# Design review: a helical minibinder against RuvC

A phenylalanine on a surface helix marks this site on RuvC, the bacterial endodeoxyribonuclease that resolves Holliday junctions. Beside it runs a glycine-containing loop with accessible backbone groups and an arginine.

Target sequence: MLIFGIDPGSRITGFGVIEYTGEGCKLRESGLIRLSPRLSFPKRLQKLYVDLAEKLKQSEPDQIAVEDIFCRENVKSALRIGQARGVVLLAASQTGVPVAEYSPREVKMAVVGSGRATKGQVQFMVKSILGLSEHPPTDAADALAVALCHAHKVGAARSRSK

Starting binder, 89 residues: LSLLARIIWNLRQLLRVFLAIRRIRKRRERREYIEEYEEYIREYEEDLEELEEEARRSGRPSRRRRRYIAQARFLLPVFKFLLRILRAA

Predicted starting complex, target first:
């Protein structure tokens, strides 16, 4: 099962694709969609959509996981992240595959075992779980954490059904 | 998720941490990874201490918080035991 994880951001959106086999998780791909500050905000949203839709088409995921907004930054930053997230959800929904949303707390609980996990703890567990030799870029690691959270939820649901 | 299911999942992830560290052939690189694991455990322990203190001050923690504290109390000794094995190698 291929799971496409997404960490929406107004300037940088991270994505991560993992293969979940029921026994473990393997990295397939990860990266960043960077939006030039020279572009107007509407054009940044357009580019985000186009680039993400292309990645989703190329990856052909079975399921998509997107991090929900739970930001305590200023109102302007929160609104821009929400707008970027709306574009991410639109691109994801157009694939026709299941889309799940996870709070930052849920992601931290699933990956680290603490809803209060530090960024360093999340990065350490992403690296260790996936057997990586180096830390991914921060936003890519966050997106991989979202995908791992979804894998955890899928694994738990399958156990209950048997 | 049930408490048992969460513990089993964490133990699986802990096994992956152990195997990831054992695969590193360069001694310096392995020591650096073990140091990252030490910091991970320290932050985990500090967070548990904070949650336990908050629970004592509030008097009646939620069911979710009690479950997390129980999970962490079980897992933390396992994390520390694994660290001792990795340092001995």
């Amino acid at each position: 099962m291929l799971i496409f994880g997404i960490d929406p951001g107004s300037r940088i959106t991270g994505f991560g694709v993992i293969e979940y086999t029921g026994e473990g998780c393997k990295l397939r791909e990860s990266g960043l969609i960077r939006l030039s500050p020279r572009l107007s905000f509407p054009k940044r949203l357009q580019k985000l959509y186009v680039d993400l839709a292309e990645k989703l088409k190329q990856s052909e995921p079975d399921q998509i996981a997107v991090e929900d907004i739970f930001c305590r930054e200023n109102v302007k930053s929160a609104l821009r992240i929400g707008q970027a997230r709306g574009v991410v959800l639109l691109a994801a929904s157009q694939t026709g595959v299941p889309v799940a949303e996870y709070s930052p707390r849920e992601v931290k609980m699933a990956v680290v075992g603490s809803g209060r996990a530090t960024k360093g703890q999340v990065q350490f567990m992403v690296k260790s779980i996936l057997g990586l030799s180096e830390h991914p870029p921060t936003d890519a690691a966050d997106a991989l954490a979202v995908a791992l959270c979804h894998a955890h939820k899928v694994g738990a649901a399958r156990s209950r059904s048997k | 998720l049930s408490l048992l299911a969460r513990i089993i999942w964490n133990l699986r992830q802990l096994l992956r941490v152990f195997l990831a560290i054992r695969r590193i052939r360069k001694r310096r690189e392995r020591r650096e990874y073990i140091e990252e694991y030490e910091e991970y455990i320290r932050e985990y322990e500090e967070d548990l201490e904070e949650l336990e203190e908050e629970a004592r001050r509030s008097g009646r923690p939620s069911r979710r918080r009690r479950r997390y504290i129980a999970q962490a109390r079980f897992l933390l000794p396992v994390f520390k035991f694994l660290l001792r094995i990795l340092r001995a190698a």

All structures and binding outcomes described here are computed predictions, and none has been measured.

In the starting model, that phenylalanine, target F124, is surrounded by V17 from binder helix 1 and by Y33, E36, Y37 and Y40 from helix 2. Further along helix 2, acidic side chains pair with target R116, while helix 3 meets target M109, G113 and S114. Each variant edits the current lead and is compared with it, beginning with the starting design.

1. A20F, in helix 1, makes predicted binding far weaker. The alanine only grazes target S128, and with phenylalanine the binder has no reliable placement. The rigid ring may be hard to accommodate at this edge of the site.

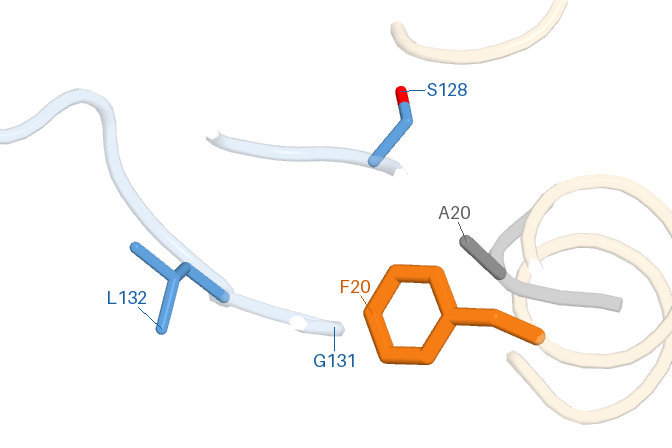
A20F beside target S128, G131 and L132, with the old side chain in gray, the new one in orange and target residues in blue. Here and below, any dashes link polar atoms that lie close in one sampled model; some don't hold up in repeat predictions, and the text doesn't count them.

2. Y44M, in helix 2, ranks far worse. The tyrosine makes only glancing contact with target V112, G113 and Q121, yet the methionine variant yields no convincing complex. Such light contacts do not explain so large a loss.

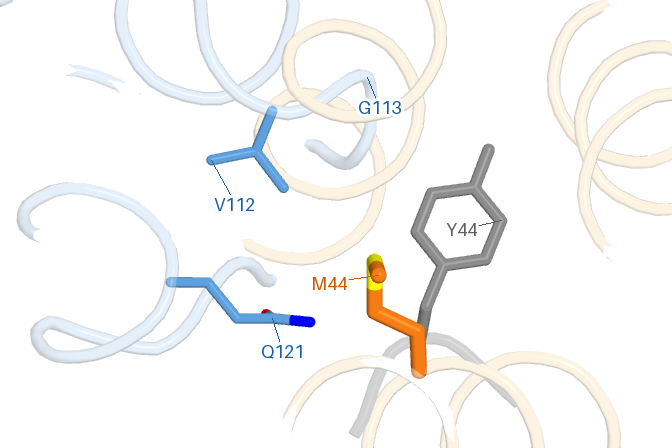
Y44M laid onto the earlier design's pose, near target V112, G113 and Q121.

3. With Y33V, in helix 2, computed binding goes down sharply. The tyrosine lies against target F124 and K127 and hydrogen-bonds to S128. Valine has neither the reach nor the hydroxyl, which may be why the binder's position becomes uncertain.

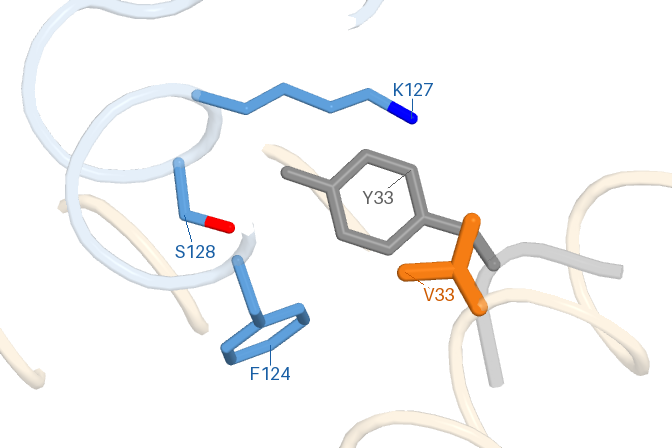
Y33V with target F124, K127 and S128.

4. A20Q leaves predicted binding about the same. Where alanine brushes target S128, glutamine reaches G131 and hydrogen-bonds to the L132 backbone; elsewhere, binder R64 comes to rest against target R105. Position 20 thus appears to accept a flexible polar chain more readily than a ring, but the added contacts bring no clear benefit and the edit is not kept.

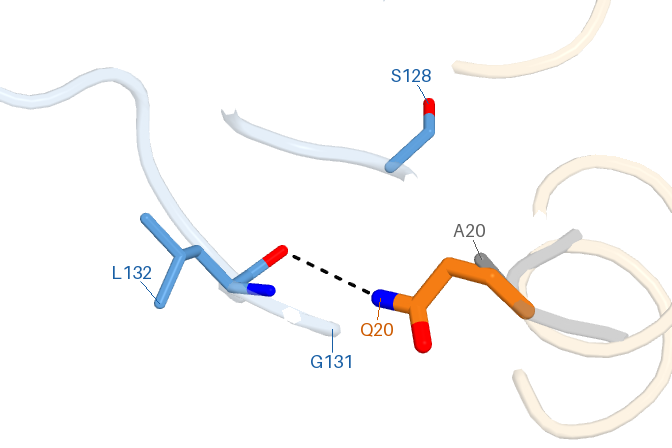
A20Q with target S128, G131 and L132.

5. Y33Q is predicted to diminish binding greatly. Glutamine could in principle replace the tyrosine's hydrogen bond to target S128, but no dependable binding mode emerges. Together with the valine result, this suggests that the ring's packing against target F124 and K127 matters.

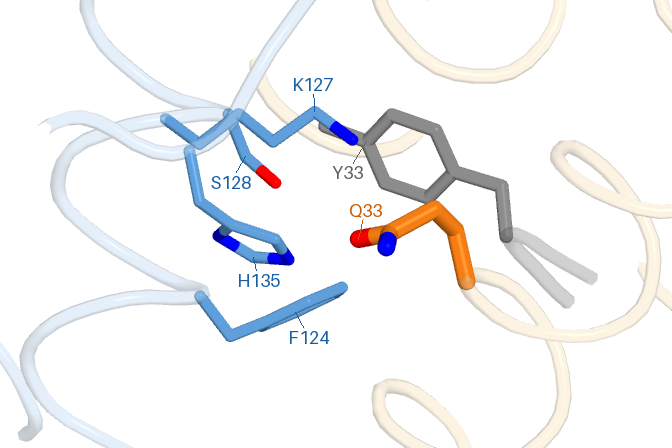
Y33Q with target F124, K127, S128 and H135.

6. E36Q, in helix 2, ranks worse. The glutamate touches target F124, forms a salt bridge with K127 and hydrogen-bonds to H135, whereas the glutamine variant cannot be placed with confidence. Because the two side chains are nearly the same size, the missing charge is the likely cause.

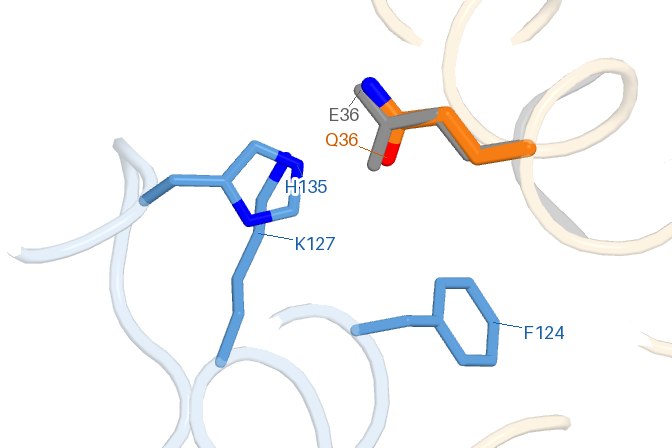
E36Q with target F124, K127 and H135.

7. With Q71V, in helix 3, the modelled interface deteriorates badly. Glutamine hydrogen-bonds to the backbone of target G113, which a valine side chain cannot do. Losing that link to the loop may account for the absence of a well-defined complex.

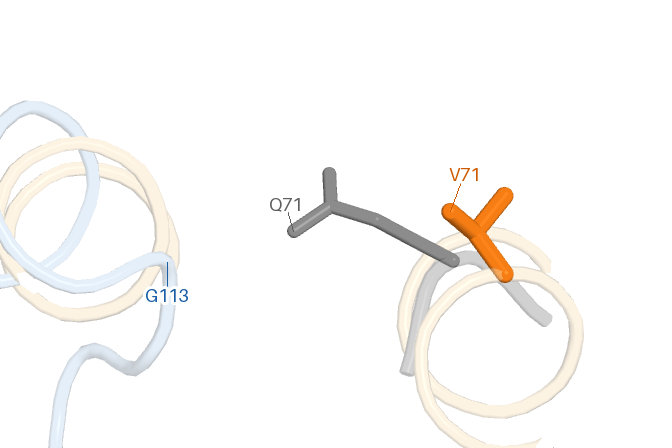
Q71V laid onto the earlier design's pose, near target G113.

8. Y44F makes predicted binding much weaker. It removes only the hydroxyl from a residue that skims target V112, G113 and Q121, yet the binder's placement becomes unreliable. Methionine also lacks that group, so the hydroxyl seems more important than the starting contacts imply.

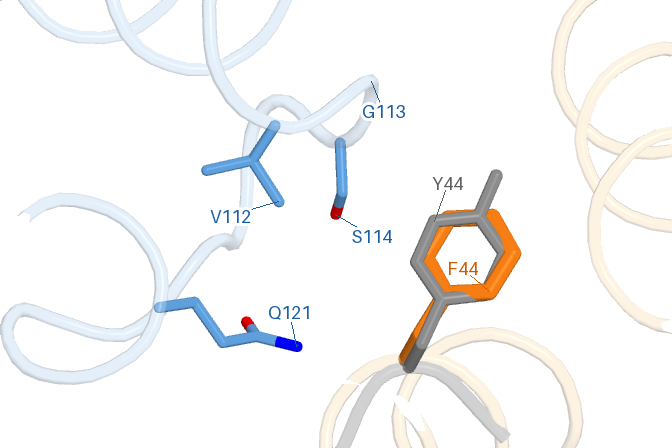
Y44F laid onto the earlier design's pose, near target V112, G113, S114 and Q121.

9. E43I, in helix 2, ranks far worse. Glutamate hydrogen-bonds to target T118 and lies against both T118 and Q121. Isoleucine cannot supply that bond, and its variant gives no trustworthy pose, so the starting design may depend on this polar contact.

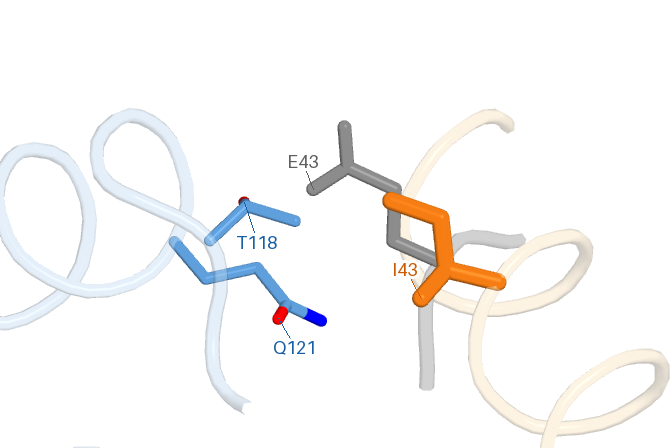
E43I laid onto the earlier design's pose, near target T118 and Q121.

10. Q13N, in helix 1, is predicted to boost binding greatly. Glutamine contacts target I129, while asparagine, one methylene shorter, fits against both M125 and I129. The shorter amide plausibly lets helix 1 sit more snugly, although the contact change is modest for such a gain. This variant becomes the current lead.

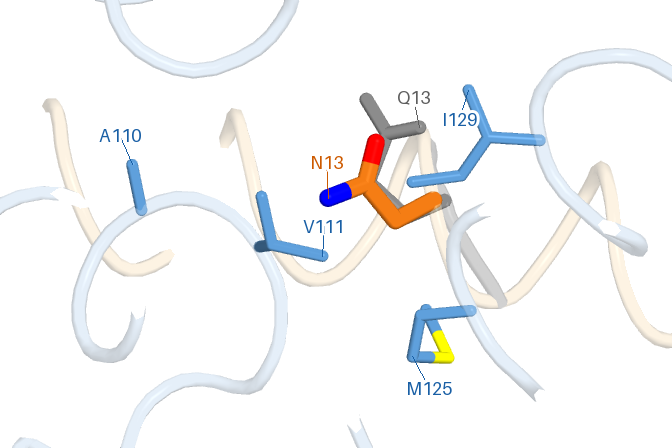
Q13N with target A110, V111, M125 and I129.

11. With Y68E, in helix 3, the modelled interface improves. In the current lead, tyrosine rests on target M109; glutamate keeps that contact and adds a salt bridge to R105 and a hydrogen bond to the G115 backbone. An acid probably suits this spot because target R105 otherwise faces the like charge of binder R64. Elsewhere, binder N13 gains a hydrogen bond to the target A110 backbone and binder Y44 settles against target G113 and S114, while binder D47 loses its salt bridge to target R116. The edit joins Q13N in the current lead.

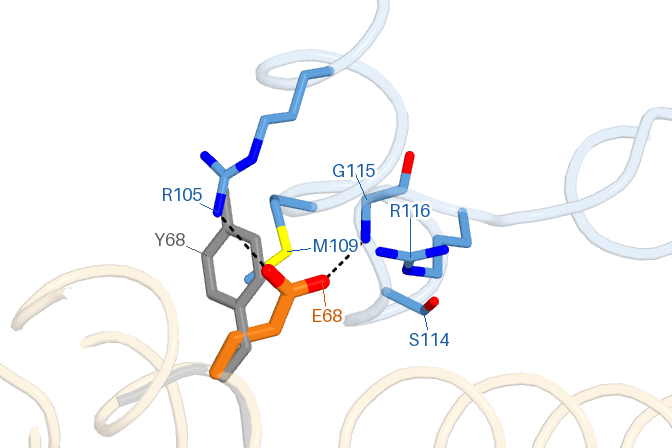
Y68E with target R105, M109, S114, G115 and R116.

12. N13V sends computed binding down steeply. Valine retains asparagine's contacts with target M125 and I129 but gives up the hydrogen bond to the A110 backbone, and binder N10 loses its own bond to target G113. Hydrophobic contact alone appears insufficient here, and N13 stays.

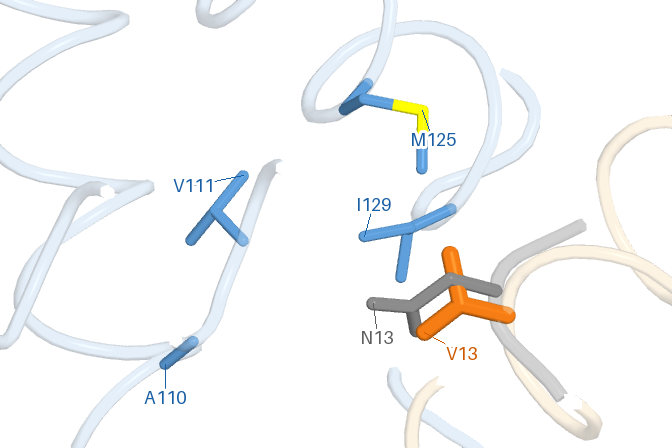
N13V with target A110, V111, M125 and I129.

13. A5E, early in helix 1, ranks about level with the current lead. Alanine scarcely reaches target H152, whereas glutamate forms a salt bridge with target R160. A peripheral ion pair exposed to water may be worth little, and the edit is dropped.

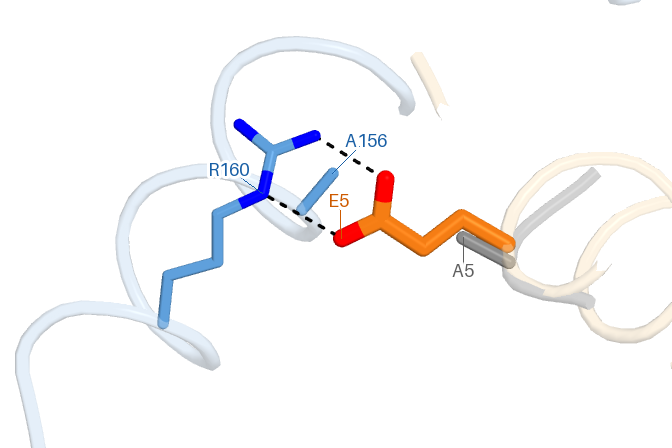
A5E with target A156 and R160.

14. E43I, now made on the Q13N/Y68E design, leaves computed binding essentially unchanged. Isoleucine stays against target Q121 but loses glutamate's packing and hydrogen bond with T118. The same edit is very costly in variant 9, so the intervening edits may have made the interface less reliant on this contact. E43 is retained.

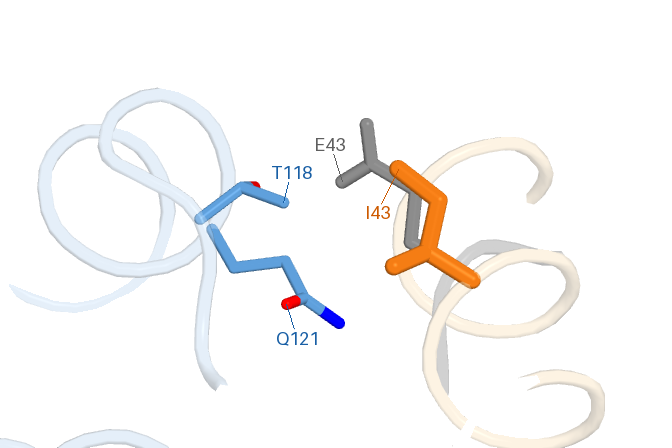
E43I with target T118 and Q121.

15. A5V makes no appreciable difference to predicted binding. A faint contact with target H152 gives way to packing against A156, and binder R12 gains a hydrogen bond to the backbone of target G22. Neither an acid nor a small hydrophobic group helps at position 5, so alanine remains.

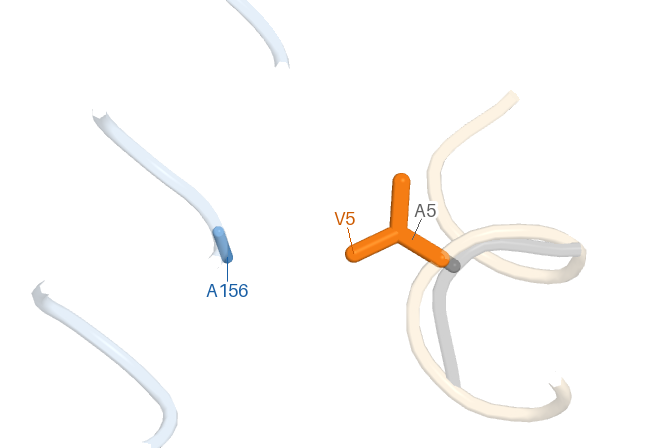
A5V with target A156.

16. With D47A, in helix 2, predicted binding is stronger. Aspartate hydrogen-bonds to target S114 and lies against R116; alanine keeps only the R116 contact, and binder L1 loses its contact with target H152. These losses do not explain the gain. One possibility is that an aspartate no longer paired with R116 costs more to desolvate than it returns, and alanine also favors a helix. The edit is carried forward.

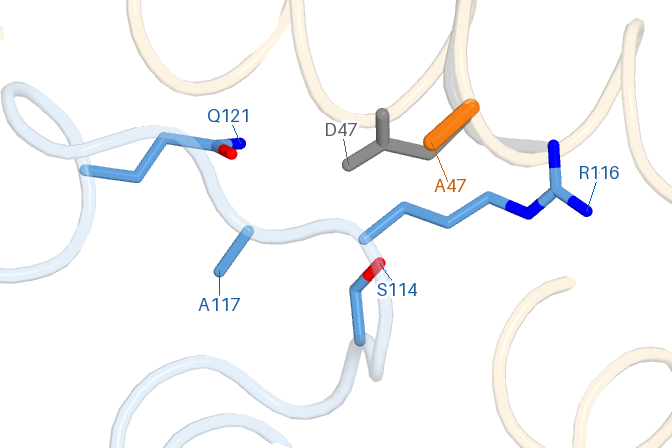
D47A with target S114, R116, A117 and Q121.

The best design overall is Q13N/Y68E/D47A, which ranks far better than the start and has a confidently predicted interface.

Final sequence: LSLLARIIWNLRNLLRVFLAIRRIRKRRERREYIEEYEEYIREYEEALEELEEEARRSGRPSRRRRREIAQARFLLPVFKFLLRILRAA

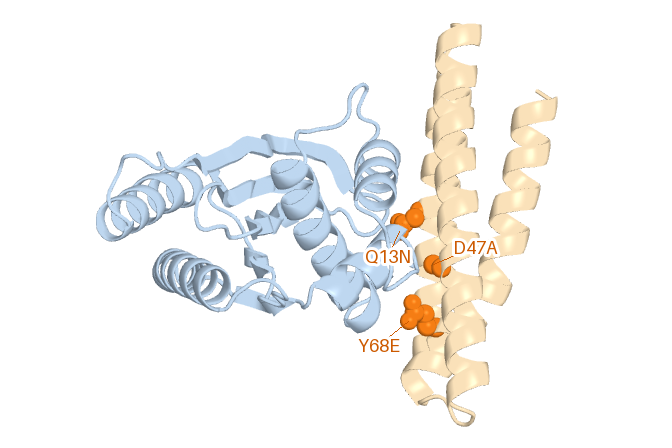
The final complex, with the target in pale blue, the binder in pale orange and the side chains changed by Q13N/Y68E/D47A as orange spheres.

## What this target wants from a binder

The predictions favor an aromatic-rich enclosure around target F124, with tyrosine at binder position 33 and an acid at 36 facing target K127. Binder V17, Y37 and Y40 complete the enclosure, and W9 lies against target A151 and H152, but these residues are untested by edits.

Along target A110 to G115, the models favor side chains that hydrogen-bond to backbone: asparagine at binder position 13, tyrosine at 44 and glutamine at 71. In the final model, Y44 bonds to target G113, consistent with a role for its hydroxyl. Glutamate is preferred to tyrosine at binder position 68, opposite target R105. Beside target R116, alanine is preferred to aspartate at 47, while binder E50 and E54 supply the salt bridges.

The predictions argue against phenylalanine at binder position 20, removing the ring at 33, neutralizing 36, dropping the hydroxyl at 44, or placing valine at 13 or 71. Glutamate is the safer choice at 43, although its importance depends on the rest of the design. Extra contacts at the rim, from binder positions 5 and 20, bring no predicted gain.